Client: The target is a DUF6602 domain-containing protein from Alphaproteobacteria: MPNDHVLRRLEGIWAQLKSAHLAGAGLSTSSKGREREAFVDLFLKSVYPPIYRFGSGDVTDAAGHKSGQLDVVIEFPFGPSLPSVGSDQVRLYLAESVAAVVEVKSDLANQWSEVRRTASQLAPITRRFGAAMIMGNPPSNHVPLIAVGFKGWSSIETLARHVDDTPGVEAALVVESGLFASSTGTGNWRAGGVAALWAMICFTHFQLNALQSASTDPLQYLR

The starting nanobody is: QVQLVESGGGMVQPGGSLRLSCAASGFTFSKYPMSWVRRAPGKGPEWVSDINDSGSTTYYADSVKGRFTISRDNAKNTLYLQMNSLKPEDTALYYCVKEDFDGFQVSNSWGQGTQVTVSS

Predicted starting complex, target first:
């Protein structure tokens, strides 16, 4: 049986997210900064402890590949990253310290080409873990991309098809529709309504847990 | 108890128009997004269009963009599909679909479908 206390809290968070997007819809000419800020401040920071950093910047790997500017980086809190001058939130991330990248769009369906572009920028990036003591599931060598839209498709099967048809995208959330889908390769999750937010929280939690079990060696970046 | 009844299908020549309707009952229509799905002879289901609960946001398959318009009247519990510039490849049984969720379980409610036939 679903826990009603959890569901009621999620209903409140969901309502807040929807209200924040509606309140800004008629005023914003820059959707990227506003949507990212709302998703980080009203959702990610509200459900994860303060030790987690939800910044922006580039991801690099030991082979020297670099992604380009990313909307939201879900950083593993016990790994290093390098700040930009004058900002703690704009960083160069080491791939092994990135649990996931989140692309935040006003309308996921109309902006899916931007999601594909970010997936292609992440595609050369490889997380390289040590010989690995592994408790639980080993992390993927790829940096996961989660696509988030305040608006988007209203059908879960349509959302899931676009996720599966887009290499590099591991999951997607549509806030207004209340839809979450993960790729076939990441468990084929399907959730609707308030459960979509819970699925997003749990999916992100599992990405962070996978890194906690992994062995990392930042010296590889100087070799 | 969910009932979806499609109507408005028929035979039409290429370039013609039809307007499909879907009468909904047994649930609070205005709280749910709705979809149109079609099934051509010998083919599996093909998503055509969807619309959010208020009717403010709509999406279309590439094959129908610019020719079809989805709409809803929440006061009348009715979903519509205006189909213009019809082509022979639009010939199909058209269904009104409601997606339901129970946590992580997805179920769909379908109408009986209304046949659209485009031929010269």
């Amino acid at each position: 049986m679903p826990n009603d206390h959890v569901l009621r809290r999620l209903e409140g968070i969901w309502a807040q997210l929807k209200s924040a997007h509606l309140a800004g819809a008629g005023l914003s000419t820059s959707s990227k900064g506003r949507e990212r800020e709302a998703f980080v401040d009203l959702f990610l920071k509200s459900v994860y402890p303060p030790i987690y950093r939800f910044g922006s910047g580039d991801v690099t790997d030991a082979a020297g590949h670099k992604s380009g500017q990313l909307d939201v980086v879900i950083e593993f809190p016990f790994g290093p990253s390098l700040p930009s001058v004058g900002s703690d939130q704009v960083r160069l991330y080491l791939a092994e310290s990135v649990a996931a990248v989140v692309e935040v769009k006003s309308d996921l369906a109309n902006q899916w080409s931007e999601v594909r572009r970010t997936a292609s920028q992440l595609a050369p990036i490889t997380r390289r873990f040590g010989a690995a003591m592994i408790m639980g599931n080993p992390p993927s060598n790829h940096v996961p991309l989660i696509a988030v839209g305040f608006k988007g498709w209203s059908s879960i099967e349509t959302l899931a098809r676009h996720v599966d048809d887009t290499p590099g995208v591991e999951a997607a959330l549509v806030v207004e529709s209340g839809l979450f889908a993960s790729s076939t390769g990441t468990g084929n999750w399907r959730a609707g309504g308030v459960a979509a937010l819970w699925a997003m929280i749990c999916f992100t939690h599992f990405q962070l847990n996978a890194l906690q079990s992994a062995s990392t060696d930042p010296l590889q970046y100087l070799r | 108890q969910v009932q979806l009844v499609e109507s408005g299908g028929g035979m039409v020549q290429p370039g013609g128009s039809l307007r499909l309707s879907c009468a909904a009952s047994g649930f609070t229509f205005s709280k749910y997004p709705m979809s149109w799905v079609r099934r051509a002879p010998g083919k599996g289901p093909e998503w055509v269009s969807d619309i959010n609960d208020s009717g403010s946001t709509t999406y279309y398959a590439d094959s129908v963009k610019g020719r079809f318009t989805i709409s809803r009247d929440n006061a009348k519990n009715t979903l519509y599909l205006q189909m213009n510039s019809l082509k022979p490849e639009d010939t199909a049984l058209y269904y009104c679909v409601k997606e339901d969720f129970d946590g992580f379980q997805v179920s769909n409610s379908w109408g009986q479908g209304t046949q659209v036939t485009v031929s010269s």

Consultant: All structures and binding effects here are computed, not measured, and may be mistaken.

Client: Numbering each chain sequentially, binder N52 in CDR2 only grazes target S154 and E176. Does N52H strengthen binding to the target?

Consultant: No, predicted binding gets much weaker, and the mutant has no reliable placement on the target. The histidine ring may be too bulky for this spot.

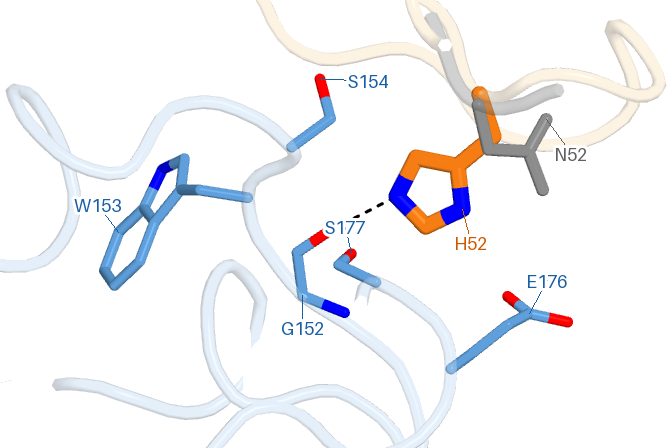
Binder N52H beside target G152, W153, S154, E176 and S177, with the old side chain gray, the new one orange and target residues blue. Only one of the repeated predictions is pictured each time, with dashes for its possible hydrogen bonds; the text follows the consensus of the predictions, so the two can differ.

Client: Binder E99 in CDR3 rests against target S155 and hydrogen-bonds to it and to the I156 backbone. Could E99D cost the binder some of its grip?

Consultant: Yes, the modelled grip loosens sharply, and the binding position becomes uncertain. Aspartate keeps the charge but is one carbon shorter, so it probably cannot reach the same partners.

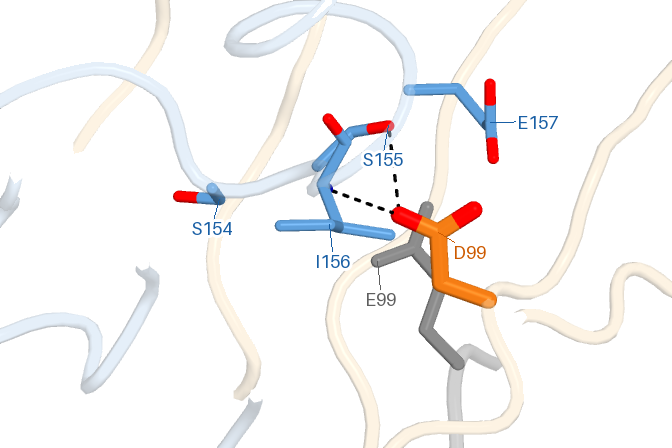
Binder E99D with target S154, S155, I156 and E157.

Client: Binder D50 in CDR2 touches target S154 and hydrogen-bonds to the backbone of S154 and S155. Binder F104 in CDR3 lies against target A191 and A199. Does D50E/F104P reduce affinity?

Consultant: Yes, it greatly reduces predicted affinity, and no dependable complex emerges. Glutamate may overshoot the backbone partners, while proline removes a broad hydrophobic face and could bend CDR3. Either or both could be responsible.

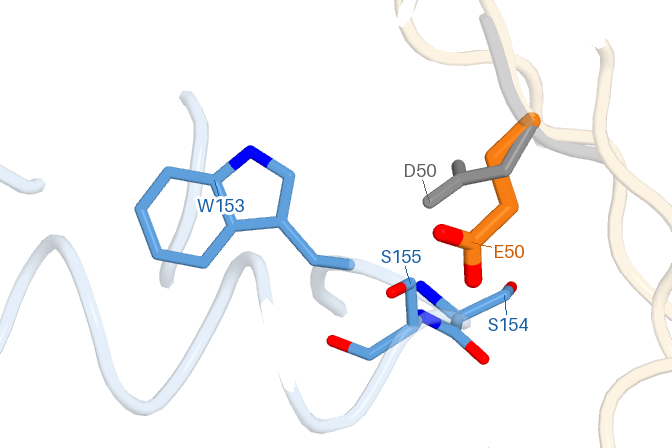
Binder D50E, overlaid on the earlier design's pose, with target W153, S154 and S155.

Client: D50N alone alters that same backbone-binding aspartate. Does this mutant retain less affinity than the running best?

Consultant: Yes, it is expected to retain less, and its contacts cannot be assigned with confidence. Asparagine is similar in size but neutral, which suggests that the target's backbone NH groups prefer a charged acceptor.

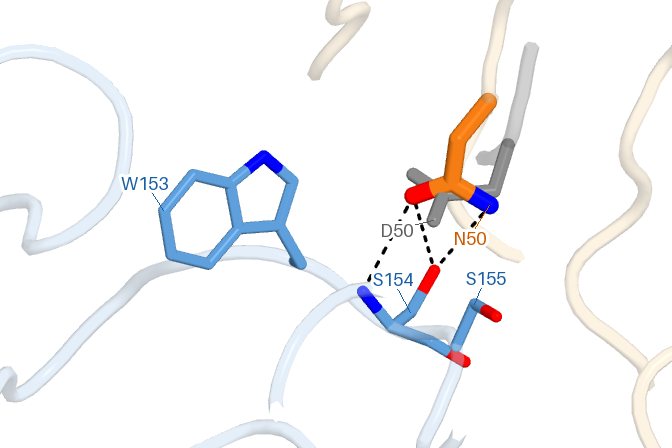
Binder D50N with target W153, S154 and S155.

Client: Binder P33 in CDR1 sits against target S154. Does P33E cost us anything in binding?

Consultant: Yes, much of the predicted binding is lost, with no clear way of docking. Glutamate gives up proline's compact, rigid ring and may bring unwelcome negative charge near binder D50 and E99.

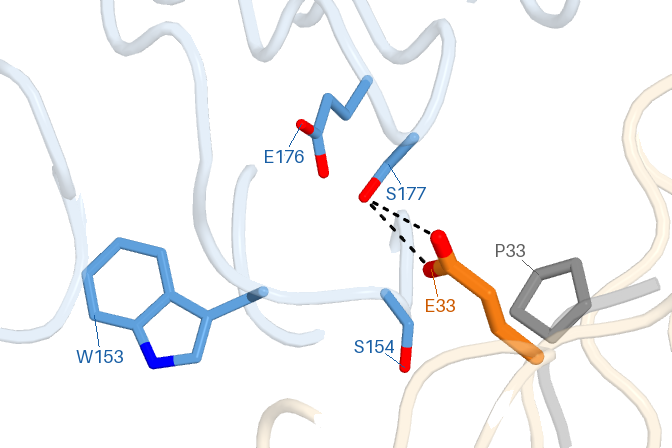
Binder P33E with target W153, S154, E176 and S177.

Client: Binder E99 hydrogen-bonds to target S155 and I156, and binder F104 covers target A191 and A199. Does E99R/F104Y strengthen binding?

Consultant: No, computed binding gets far weaker, and the complex is unresolved. Arginine replaces a negative hydrogen-bond acceptor with a longer, positive donor, and tyrosine adds a hydroxyl near nonpolar residues. Both could hurt, but their effects cannot be separated.

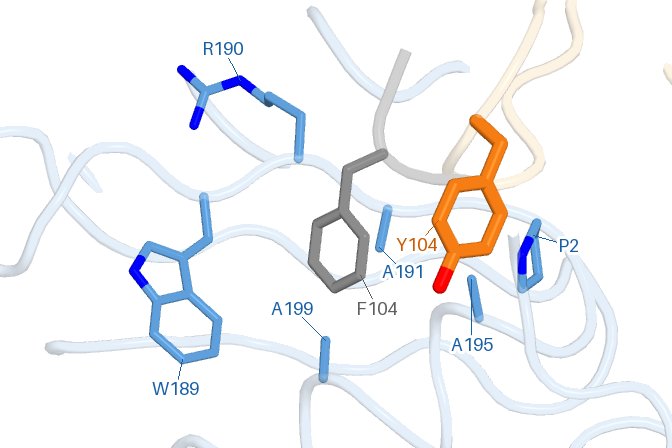
Binder F104Y, overlaid on the earlier design's pose, with target P2, W189, R190, A191, A195 and A199.

Client: Binder S35 in CDR1 only brushes target S155, a hydrogen-bond partner of binder E99. Could S35F/E99M cost the binder some grip?

Consultant: Yes, the predicted grip loosens greatly, leaving no trustworthy arrangement to inspect. Methionine cannot reproduce the carboxylate's hydrogen bonds, and phenylalanine may crowd the same area, though neither can be blamed alone.

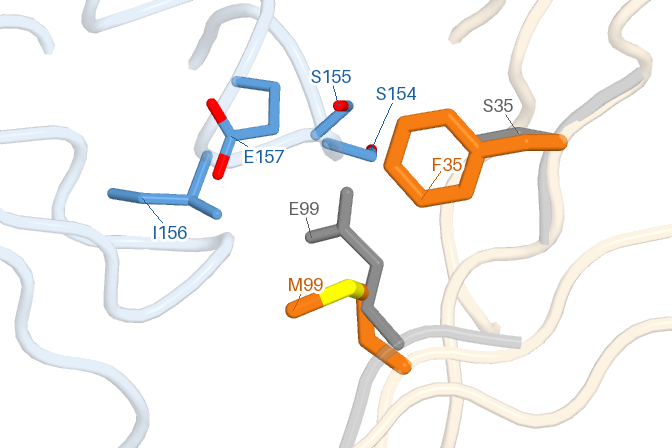
Binder S35F/E99M, overlaid on the earlier design's pose, with target S154, S155, I156 and E157.

Client: Binder G103 in CDR3 makes faint contact with target A191, G192 and A195. Does G103I reduce affinity?

Consultant: Yes, it reduces modelled affinity, and the placement becomes doubtful. A branched side chain may not fit, or the loop may need glycine's flexibility. The starting design remains the running best.

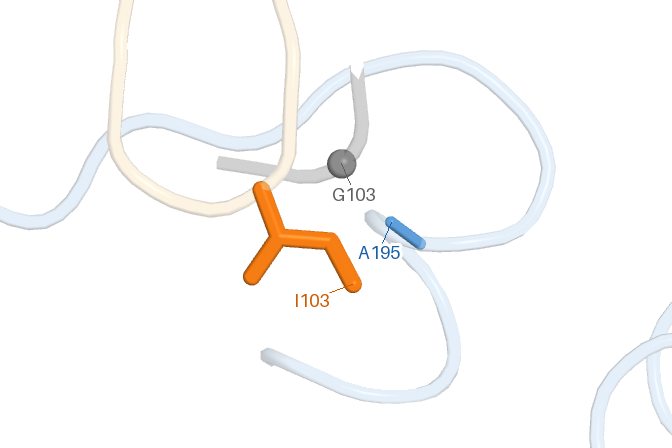
Binder G103I with target A195.

Client: Binder T57 in CDR2 just reaches target K151 and E176. Does the T57F mutant retain less affinity than the running best?

Consultant: No, it is predicted to hold more, so T57F is carried forward. The ring lies against target K151 and E176, plausibly along the nonpolar parts of their side chains. Binder D50 also gains contact with target W153 and S155, and binder E99 hydrogen-bonds to the target's E157 backbone, so some of the benefit may be indirect.

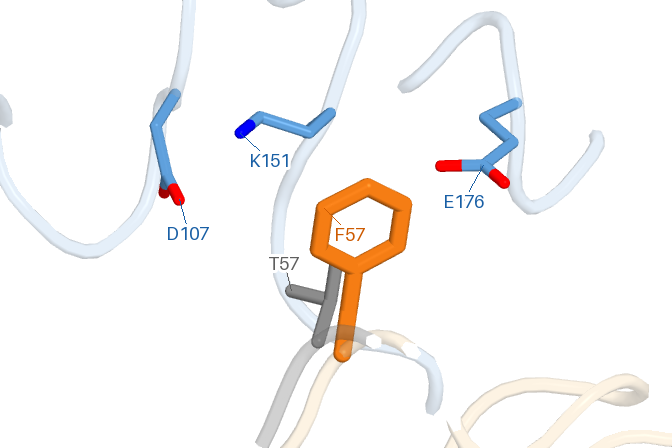
Binder T57F with target D107, K151 and E176.

Client: Binder N108 in CDR3 hardly meets target E157. Does N108H cost us anything in binding?

Consultant: No, it brings a large predicted gain and joins the running best. Histidine presses against target E157 and hydrogen-bonds to it, probably because the ring offers more reach and surface. The binder's framework W47 also shifts, leaving target W153 and T158 to touch E157 and hydrogen-bond to S155.

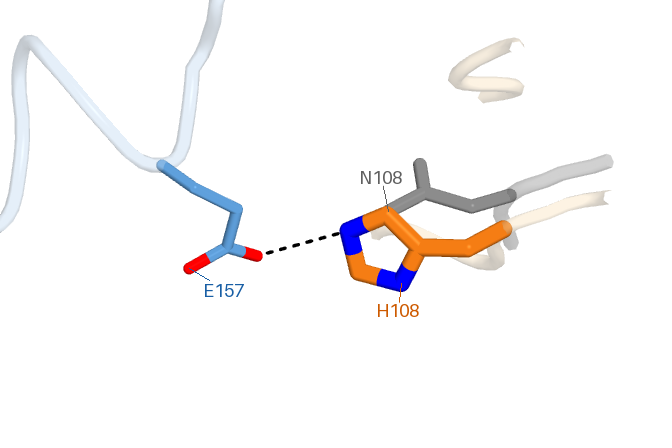
Binder N108H with target E157.

Client: In this running best, binder F57 no longer has a consistent target contact, and its CDR2 neighbor T58 has none. Does F57S/T58A strengthen binding?

Consultant: Yes, it strengthens predicted binding, and both substitutions are kept. Binder S57 only skims target K151 and E176, and binder A58 makes no lasting contact. Binder D50 regains target W153, while binder F101 and F104 lose contacts with target R190, and F104 leaves target W198. These contacts do not explain the gain, but a ring at binder position 57 appears dispensable here.

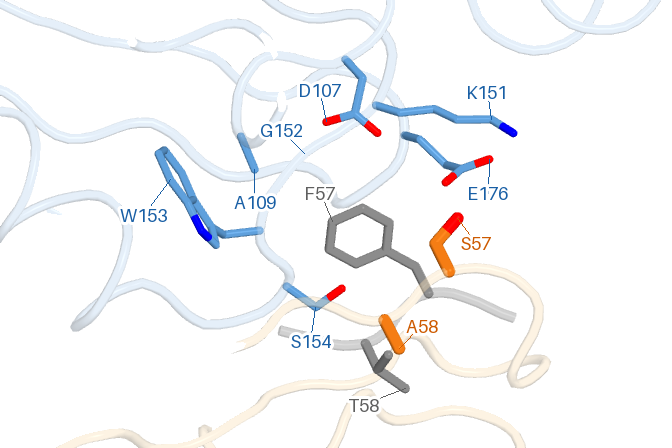
Binder F57S/T58A with target D107, A109, K151, G152, W153, S154 and E176.

Client: Binder F104 now nestles against target W189, A191 and A199. Could F104T cost the binder some grip?

Consultant: Yes, the computed grip loosens a great deal. Threonine merely grazes target R190 and is probably too small and polar to cover the hydrophobic patch. Other contacts rearrange too, with binder W47 trading target S155 and E157 for R161.

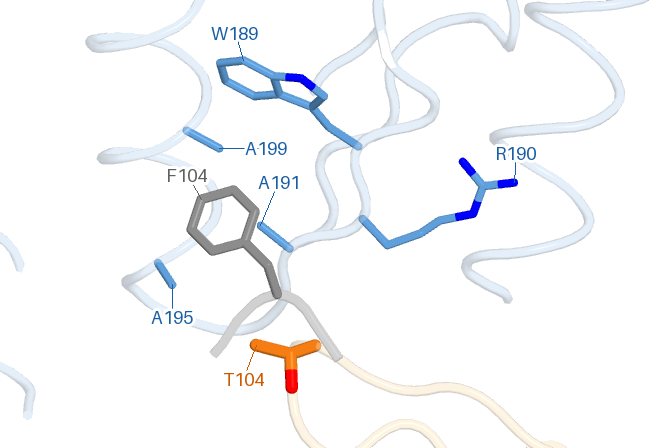
Binder F104T with target W189, R190, A191, A195 and A199.

Client: In CDR2, binder I51 lightly touches target S154. Binder Y59 lies against target D107, A109, G152 and W153, hydrogen-bonding to D107 and the G152 backbone. Does I51L/Y59D reduce affinity?

Consultant: Yes, predicted affinity falls steeply. Binder L51 keeps the faint contact, but D59 retains only target W153. Losing tyrosine's ring and hydroxyl while putting an acid near target D107 is a plausible cause, although I51L may contribute.

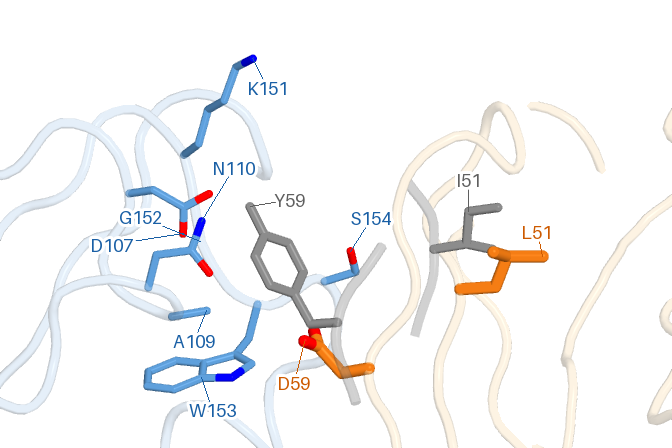
Binder I51L/Y59D with target D107, A109, N110, K151, G152, W153 and S154.

Client: Binder K31 in CDR1 has no stable target contact, while binder H108 touches and hydrogen-bonds to target E157. Does the K31Y/H108Y mutant retain less affinity than the running best?

Consultant: No, it is expected to retain about the same, so the running best stands. Binder Y31 has no regular partner either, and Y108 keeps both interactions with target E157. Either ring seems able to present a hydrogen-bond donor to that carboxylate.

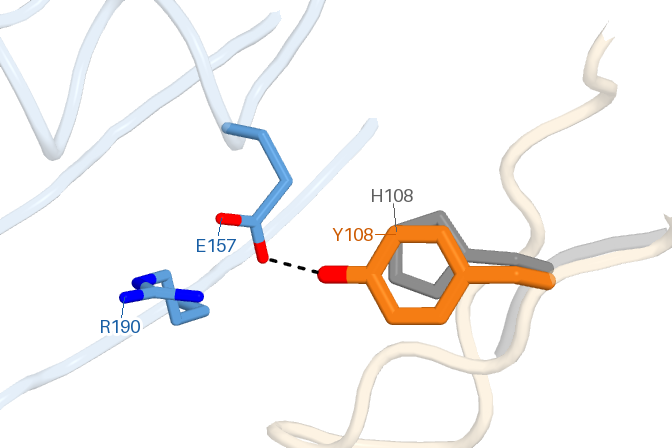
Binder H108Y with target E157 and R190.

Client: Back at binder F104, against target W189, A191 and A199, does F104M cost us anything in binding?

Consultant: No, predicted binding roughly holds, and the running best keeps F104. Methionine contacts only target W189 of the three, and binder V106 loses target I156. The contrast with threonine suggests that a long hydrophobic side chain can serve here without being aromatic.

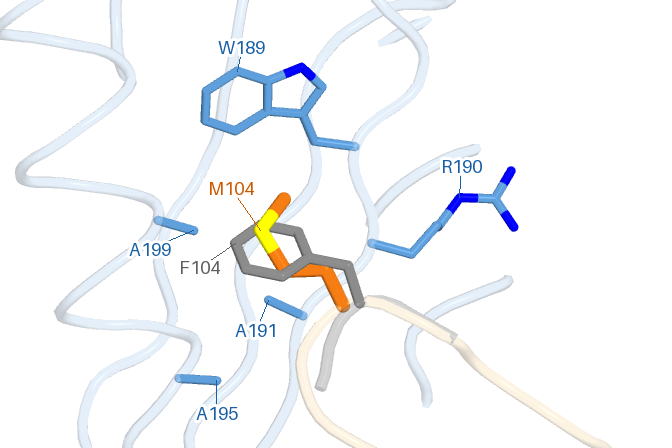
Binder F104M with target W189, R190, A191, A195 and A199.

Client: Which design comes out best overall?

Consultant: The one carrying T57S/T58A/N108H relative to the start. It is predicted to bind far better than the starting design, with a confidently modelled interface: QVQLVESGGGMVQPGGSLRLSCAASGFTFSKYPMSWVRRAPGKGPEWVSDINDSGSSAYYADSVKGRFTISRDNAKNTLYLQMNSLKPEDTALYYCVKEDFDGFQVSHSWGQGTQVTVSS

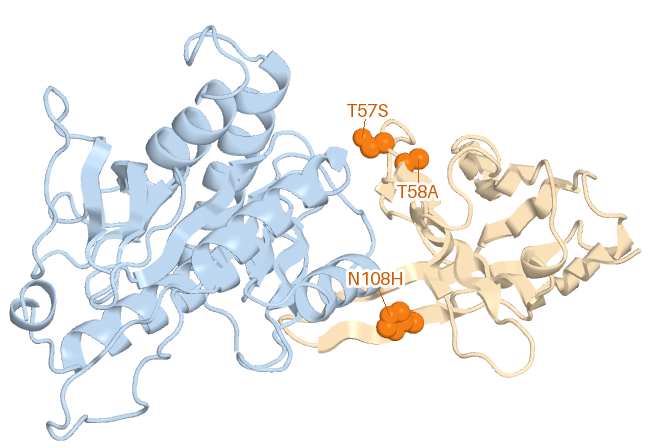
The whole final complex, with the target pale blue, the binder pale orange and the side chains of T57S/T58A/N108H as orange spheres.

Client: What does this target want from a binder?

Consultant: The predictions favor closely matched polar partners for the target stretch from G152 to E157. On the binder, that means aspartate at 50, glutamate at 99 and a hydrogen-bonding ring at 108, histidine or apparently tyrosine. Binder P33 and W47 support this area, and binder Y59 links it to target D107.

They also favor hydrophobic cover from CDR3. Binder F101 meets target I156, L179, A191 and G192, binder V106 meets target I156 and R190, and phenylalanine or methionine at binder 104 reaches target W189. Small residues at binder 57 and 58 do well as a pair, for unclear reasons.

On the binder, the predictions argue against neutralizing D50, shortening E99, putting an acid at 33 or probably 59, and making 104 small and polar. Added bulk at 52 and 103 also fares poorly, so a light contact need not mean there is room to fill.